# Mutating a minibinder against the phosphatase KdsC

The target is bacterial 3-deoxy-D-manno-octulosonate 8-phosphate phosphatase, KdsC.

Target sequence: MNSQLDRNEIVSRAKKIKLVLTDNDGVLTDTGVYYSDAGEIMKRFSIRDGMGVERLRDCGIETGIMSGEISGSIKTRADKLTIKYLYLGIKDKPKKLLEILAKTDFKLEEIAYIGDDYNDLDVINTVNQKGLTAAPQDAMPKIIDAVIYRCKTNGGQGAFRDFAEWIIAHRY

Starting binder: MDEREEEFEEAFEEFLDALYDFMLFVSRYKNEKGSKSYREETKKQYEDLKKTLKELKEEYPDLNISDNLAEIIDLFEKEAQ

Predicted starting complex, target first:
């Protein structure tokens, strides 16, 4: 139900967005990891998504990363992109969203969220009340069914940028 | 962290747990809207959450807890109606 908004409502919501929160694995990256004898060694990020962060910033929209993992590669990527809102090691994403809203000036209506897996569902349902949500093309079926915007690209292949451009396009 | 800061973090964590439980209750049992037990439970949780949030803001005024959580509590109570 909430995933089927008319265009006027989407435009109204897009004009209010000030922060896009994203999952990392499966959105900013694909679902692959590189392993060696020493364990996981690197993640791959899309250059297109990096430009998405800058495009949003030019419109006064910040980016934040919400991940259950603590990873040096996520920190390094966020630093390169000057991402100010970095939330790693999250045990409970919906609760972290509430904490963010309590401790920042962002209102629920100013939040957009993109996620790909079942641990994103409660965040998506909360943000759908007043904000905007999306999923990469290759997200889990329940997530695709729940979001307002279904990206045309896969995670790690520009899905974040796709959502960013969709938000920007609807602000006019 | 000092003892006052630890007391706040514990109380705030408990509050966030209760708020999240309320949001889940409203969402997962929405097909029971209109029942007396659903209305009584949502009203009780709503009132408890509003009271607790008010007490936290009064006890820790220097922490500037945002009005956003009060708005979320109100939003989900409206959804439960």

All structures and binding effects described here come from computational prediction, not from measurement.

## Phe12 to Leu

Changing Phe12 to Leu in the binder's first helix improves the modelled interface, and this variant becomes the incumbent. The phenylalanine lies against the target's Ala102 and Lys103, whereas the leucine only grazes Lys103. Lost contact does not explain a gain, though the smaller side chain may let the helix settle more comfortably.

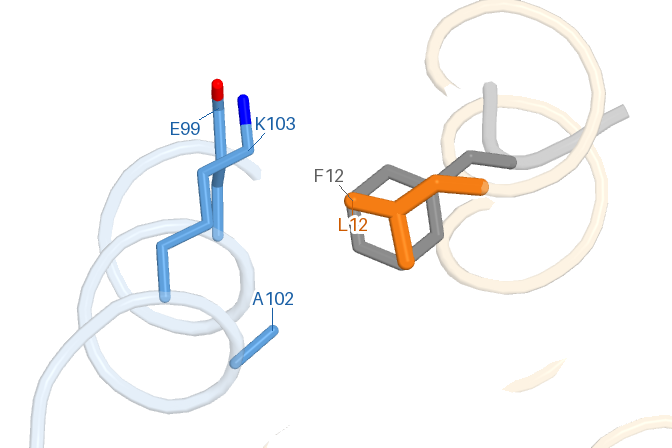
Phe12 to Leu near Glu99, Ala102 and Lys103, with the old side chain gray, the new one orange and target residues blue. Here and below, any dashes link polar atoms that lie close in one sampled model; some don't hold up in repeat predictions, and the text doesn't count them.

## Glu9 to Asp and Leu19 to Ala

With Glu9 changed to Asp and Leu19 to Ala, both in helix 1, the modelled interface deteriorates, so the incumbent stays. Asp9 keeps the salt bridge to the target's Lys103 and avoids the like charge of its Glu99. Ala19, however, scarcely reaches target Leu98, which the leucine covers. That lost hydrophobic packing is the likelier cost, but the pair does not separate the effects.

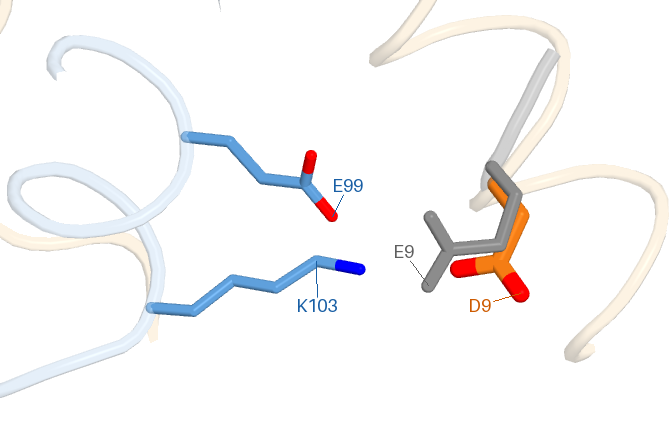
Glu9 to Asp, with the target's Glu99 and Lys103.

## Glu9 to Leu

Mutating Glu9 to Leu also makes the modelled interface deteriorate, and the glutamate is kept. Leucine removes the repulsion from target Glu99, but gives up the salt bridge to Lys103 and merely brushes that lysine. The bridge seems to be worth more than the repulsion costs.

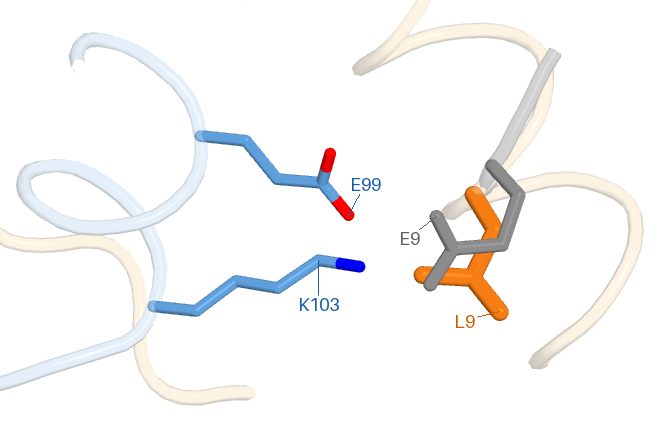
Glu9 to Leu beside the target's Glu99 and Lys103.

## Leu69 to Phe

In helix 3, Leu69 becomes Phe, and the modelled interface deteriorates; the incumbent is unchanged. The leucine rests on target Ala102, and the ring reaches Leu101 as well. Meanwhile the binder's Tyr20 moves its hydrogen bond and packing from target Asp122 to Asp92. A change that far away suggests that the bulkier residue shifts how the binder sits.

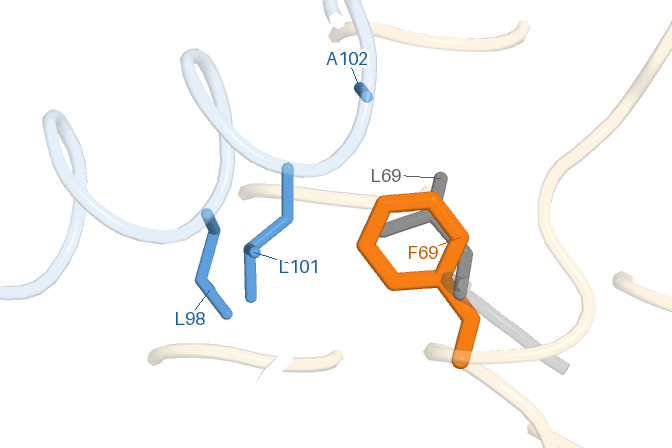
Leu69 to Phe, with target residues Leu98, Leu101 and Ala102.

## Tyr20 to Leu

Replacing Tyr20 with Leu in helix 1 improves the modelled interface and gives a new incumbent. The tyrosine lies against the target's Pro94 and Asp122 and hydrogen-bonds to the aspartate; leucine retains just the proline contact. Evidently that hydrogen bond is dispensable. A compact aliphatic group may suit the nonpolar proline ring better, although no new contact accounts for the gain.

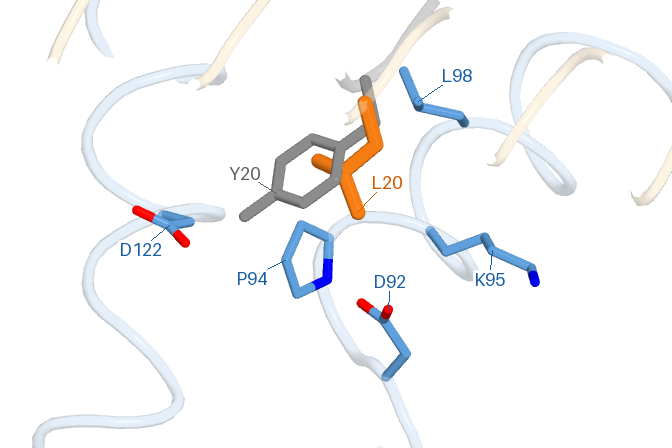
Tyr20 to Leu among the target's Asp92, Pro94, Lys95, Leu98 and Asp122.

## Met23 to Lys and Asn68 to Asp

This variant combines Met23 to Lys in helix 1 with Asn68 to Asp in helix 3. The modelled interface deteriorates, and neither is kept. Met23 covers target Leu98 and Thr126, while the lysine leaves them and barely reaches Asp122.

Asn68 hydrogen-bonds to the target backbone at Leu101 and Phe106. Aspartate, with no amide hydrogens to donate, turns instead to the Leu108 backbone and forms a salt bridge with Lys130. The binder's Glu71 also loses its bridge to target Lys107. Either new charge could be responsible.

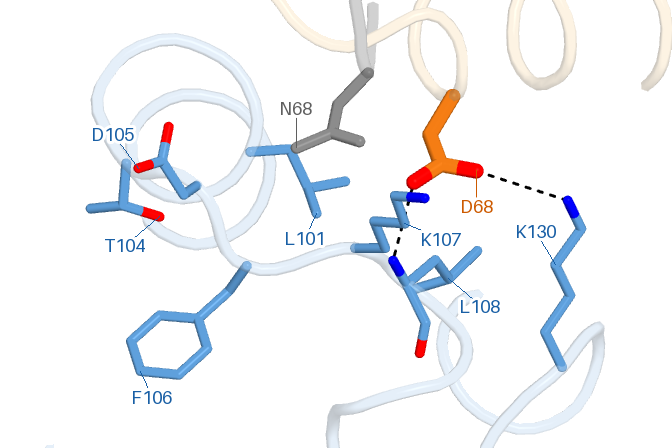
Asn68 to Asp, with the target's Leu101, Phe106, Lys107, Leu108 and Lys130.

## Asn64 to His

Swapping Asn64 for His, in the loop before helix 3, leaves the modelled interface essentially unchanged, and the incumbent stands. Asparagine skims target Ala102; histidine skims Lys103 and Asp105 too, without engaging firmly. A salt bridge appears between binder Arg28 and target Asp122, with no net benefit. Position 64 looks peripheral.

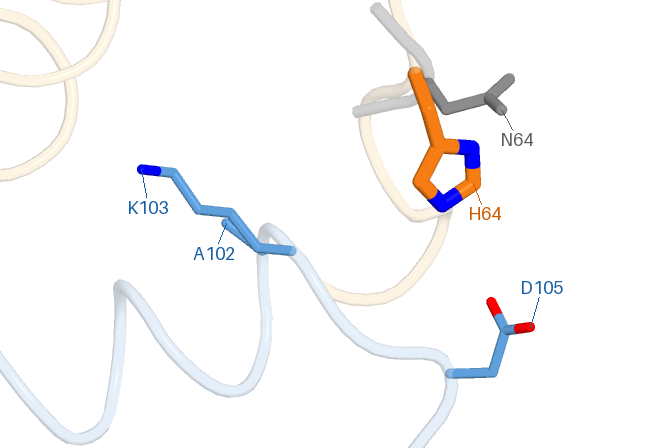
Asn64 to His near the target's Ala102, Lys103 and Asp105.

## Glu13 to Asp and Ile65 to Leu

When Glu13 in helix 1 becomes Asp and Ile65 in the loop becomes Leu, the modelled interface improves, and both pass into the incumbent. The shorter acid keeps the salt bridge to target Lys95 without lying along the lysine. Leu65 settles onto target Ala102, which isoleucine hardly reaches, while binder Ser66 stops packing there. The bridge from binder Arg28 to target Asp122 appears here too. Neither mutation can be credited alone.

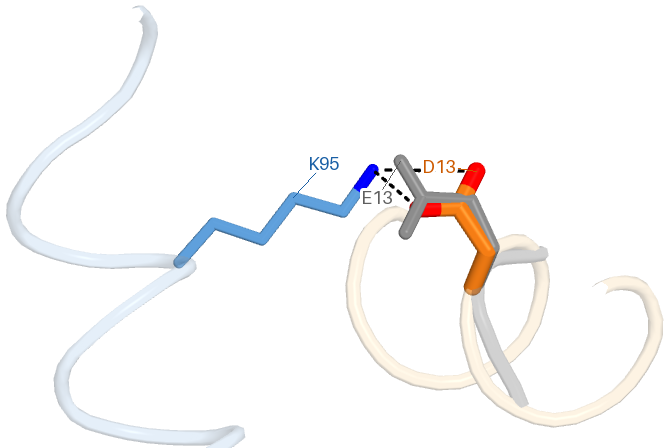
Glu13 to Asp, with the target's Lys95.

## Asp17 to Ser

Changing Asp17 to Ser in helix 1 makes little difference to the modelled interface, so the aspartate stays. Its salt bridge and packing with target Lys95 give way to a hydrogen bond from the serine. A neutral polar partner may suffice because the binder's Asp13 still supplies a countercharge for that lysine.

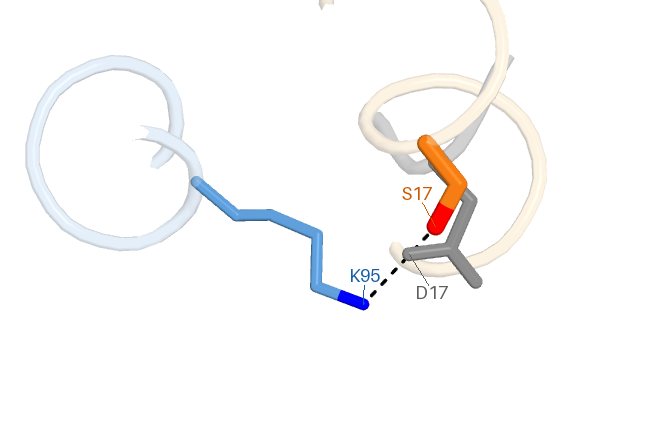
Asp17 to Ser beside the target's Lys95.

## Leu65 to Lys

With Leu65 mutated to Lys, the modelled interface holds about level, and the incumbent is retained. The lysine finds no stable partner, so this position's packing on target Ala102 goes, as does the main-chain hydrogen bond between binder Ser66 and Ala102. This tolerance hints that the earlier gain owes more to Asp13 than to Leu65, without proving it.

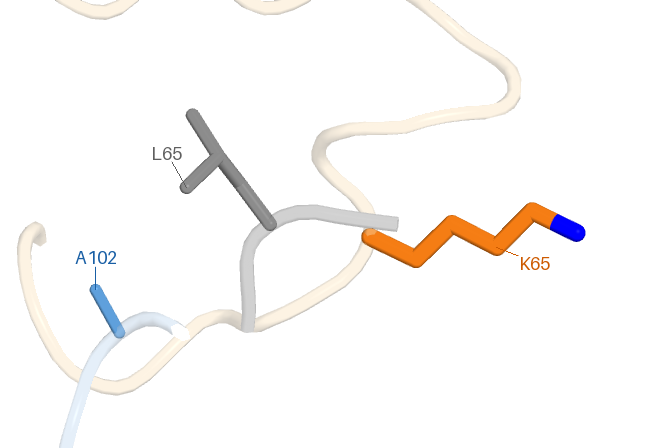
Leu65 to Lys, with the target's Ala102.

## Leu16 to Phe and Leu24 to Ile

Leu16 to Phe and Leu24 to Ile, both in helix 1, make the modelled interface deteriorate sharply and are discarded. Leu16 sits against the target's Lys95, Leu98 and Glu99, and phenylalanine extends to Ala102. Ile24 loses the leucine's contact with target Asp122, and binder Leu20 comes away from Lys95. The ring may wedge the helices apart, or the beta-branched isoleucine may suit its helix poorly; this variant cannot tell us which.

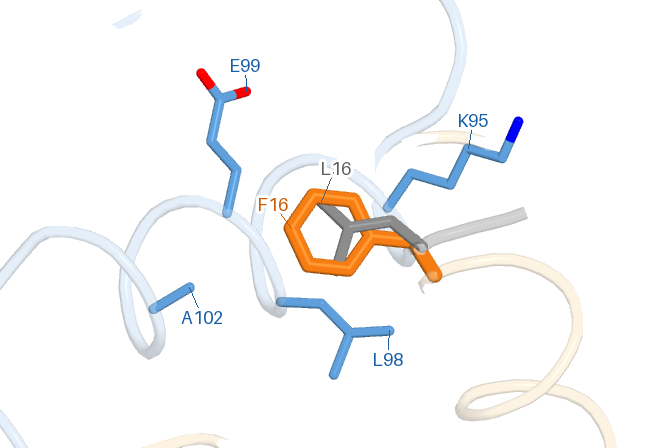
Leu16 to Phe against the target's Lys95, Leu98, Glu99 and Ala102.

## Arg28 to Tyr and Phe76 to Tyr

Here Arg28 in helix 1 and Phe76 in helix 3 both become Tyr. The modelled interface improves, making this the incumbent. Tyr28 replaces the salt bridge to target Asp122 with a hydrogen bond, and Tyr76 lies against target Gln129 just as phenylalanine does. Rings tipped with hydroxyls plausibly suit this polar edge of the site, but the contacts do not show which mutation helps.

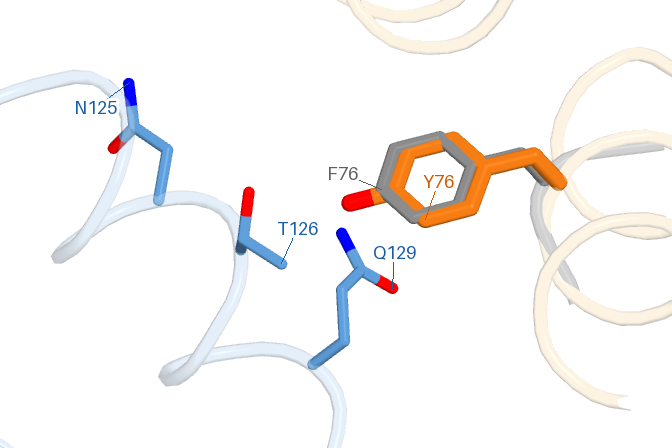
Phe76 to Tyr near the target's Asn125, Thr126 and Gln129.

## Asn68 to Ser

Shortening Asn68 to Ser has no appreciable effect on the modelled interface, and asparagine remains. Serine still touches target Leu101 and hydrogen-bonds to the Phe106 backbone, though the bond to the Leu101 backbone is lost. A small, neutral hydrogen-bond donor appears to be enough beside this target loop.

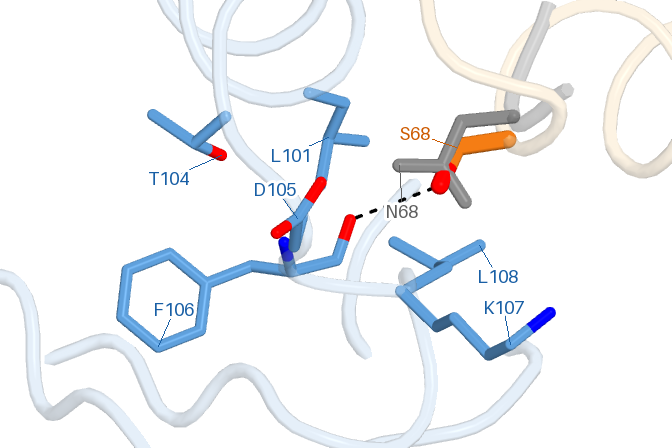
Asn68 to Ser, with the target's Leu101, Thr104, Asp105, Phe106, Lys107 and Leu108.

## Asn68 to Trp and Leu75 to Gln

Mutating Asn68 to Trp and Leu75 to Gln in helix 3 brings a steep deterioration in the modelled interface, so the incumbent stays. Tryptophan spreads over the target's Leu98, Leu101, Lys107 and Leu108 but forfeits the backbone hydrogen bonds. Gln75 leaves target Gln129 and Lys130, where the leucine rests.

Elsewhere, binder Met23 parts from target Thr126, and binder Leu65 and Ser66 lose contacts with Ala102. The indole may be displacing the binder, though the loss of Leu75 could matter as much.

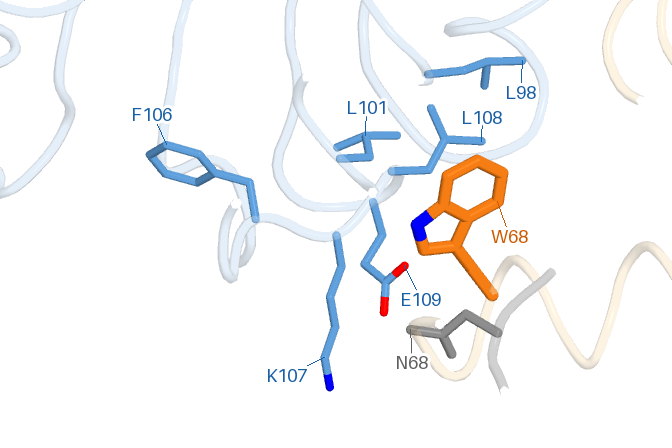
Asn68 to Trp, with the old binder laid onto the new pose, near the target's Leu98, Leu101, Phe106, Lys107 and Leu108.

## Asp17 to Ser and Asn64 to His

Pairing Asp17 to Ser with Asn64 to His leaves the modelled interface much as it is, and neither is adopted. Ser17 again trades the salt bridge with target Lys95 for a hydrogen bond. His64 brushes target Ala102 and Asp105, where the incumbent's asparagine has no lasting contact. Mutations that are neutral separately stay neutral together here.

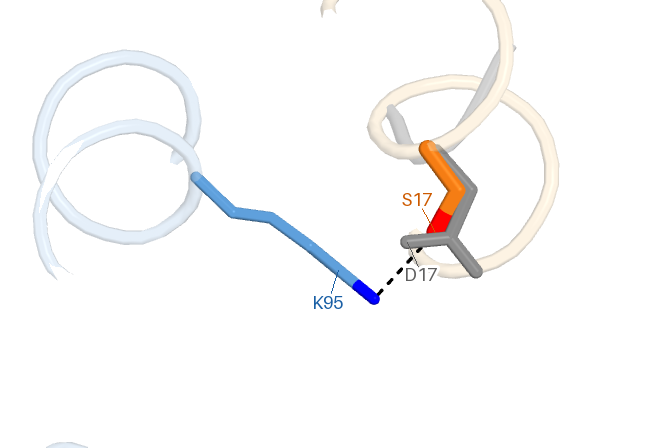
Asp17 to Ser, shown with the target's Lys95.

## Leu69 to Glu and Tyr76 to Asn

After Leu69 is changed to Glu and Tyr76 to Asn, the modelled interface deteriorates severely, and the variant is dropped. In the incumbent these helix 3 residues lie against target Ala102 and Gln129, respectively. The variant cannot be placed on the target with confidence, so its contacts are unknown. A charge facing nonpolar surface and the removal of an aromatic ring are both plausible causes.

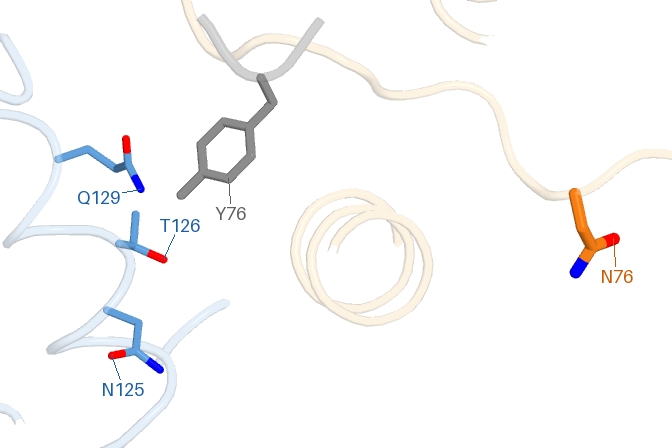
Tyr76 to Asn, with the variant laid onto the earlier design's pose, near the target's Asn125, Thr126 and Gln129.

## Asp17 to Ser and Leu19 to Ala

Combining Asp17 to Ser with Leu19 to Ala causes the modelled interface to deteriorate greatly, and the incumbent is kept. Ser17 makes its usual hydrogen bond to target Lys95, while Ala19 again falls almost out of reach of target Leu98. Since Ser17 is tolerated in the other variants that carry it, and both variants with Ala19 fare worse, lost cover over Leu98 is the probable cause.

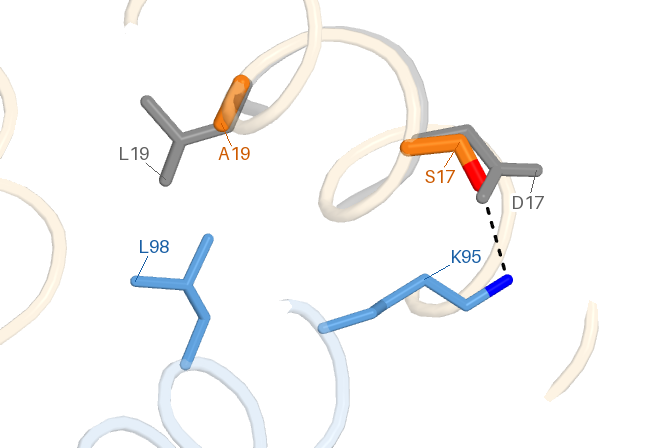
Asp17 to Ser and Leu19 to Ala, with the target's Lys95 and Leu98.

## The resulting design

The best design carries Phe12 to Leu, Glu13 to Asp, Tyr20 to Leu, Arg28 to Tyr, Ile65 to Leu and Phe76 to Tyr. Its modelled interface is confidently predicted and greatly improved over the start.

Final binder: MDEREEEFEEALDEFLDALLDFMLFVSYYKNEKGSKSYREETKKQYEDLKKTLKELKEEYPDLNLSDNLAEIIDLYEKEAQ

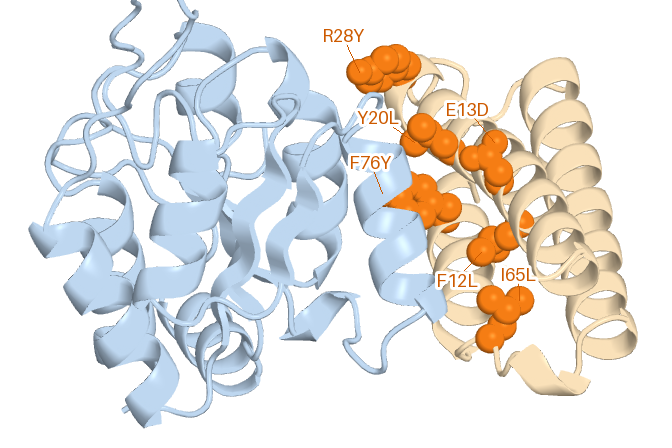
The whole final complex, with the target pale blue, the binder pale orange and side chains that differ from the start as orange spheres.

## What KdsC wants from a binder

The predictions favor medium-sized hydrophobic side chains along the target helix from Pro94 to Ala102. Binder Leu16, Leu19 and Met23 cover Leu98, Leu20 meets Pro94, and Leu69 rests on Ala102. Leucine beats the aromatic residue at binder positions 12, 20 and 69, and position 19 appears to need more than alanine.

Around this core, they favor acids facing the target's lysines: Glu9 for Lys103 and Asp13 for Lys95. Glu71 pairs with Lys107, though it is never mutated. Position 68 suits a small, neutral donor to the target backbone, either Asn or Ser. At the polar edge, the favored design places Tyr28 by Asp122, Leu75 against Gln129 and Lys130, and Tyr76 against Gln129. Positions 17, 64 and 65 tolerate the polar replacements tried.

The predictions argue against removing the acid at position 9 and, on the evidence of paired mutations, against charges at 23, 68 or 69, bulky rings at 16 or 68, and small polar residues at 75 or 76. Here a side chain that touches more of the target often gives a poorer modelled interface.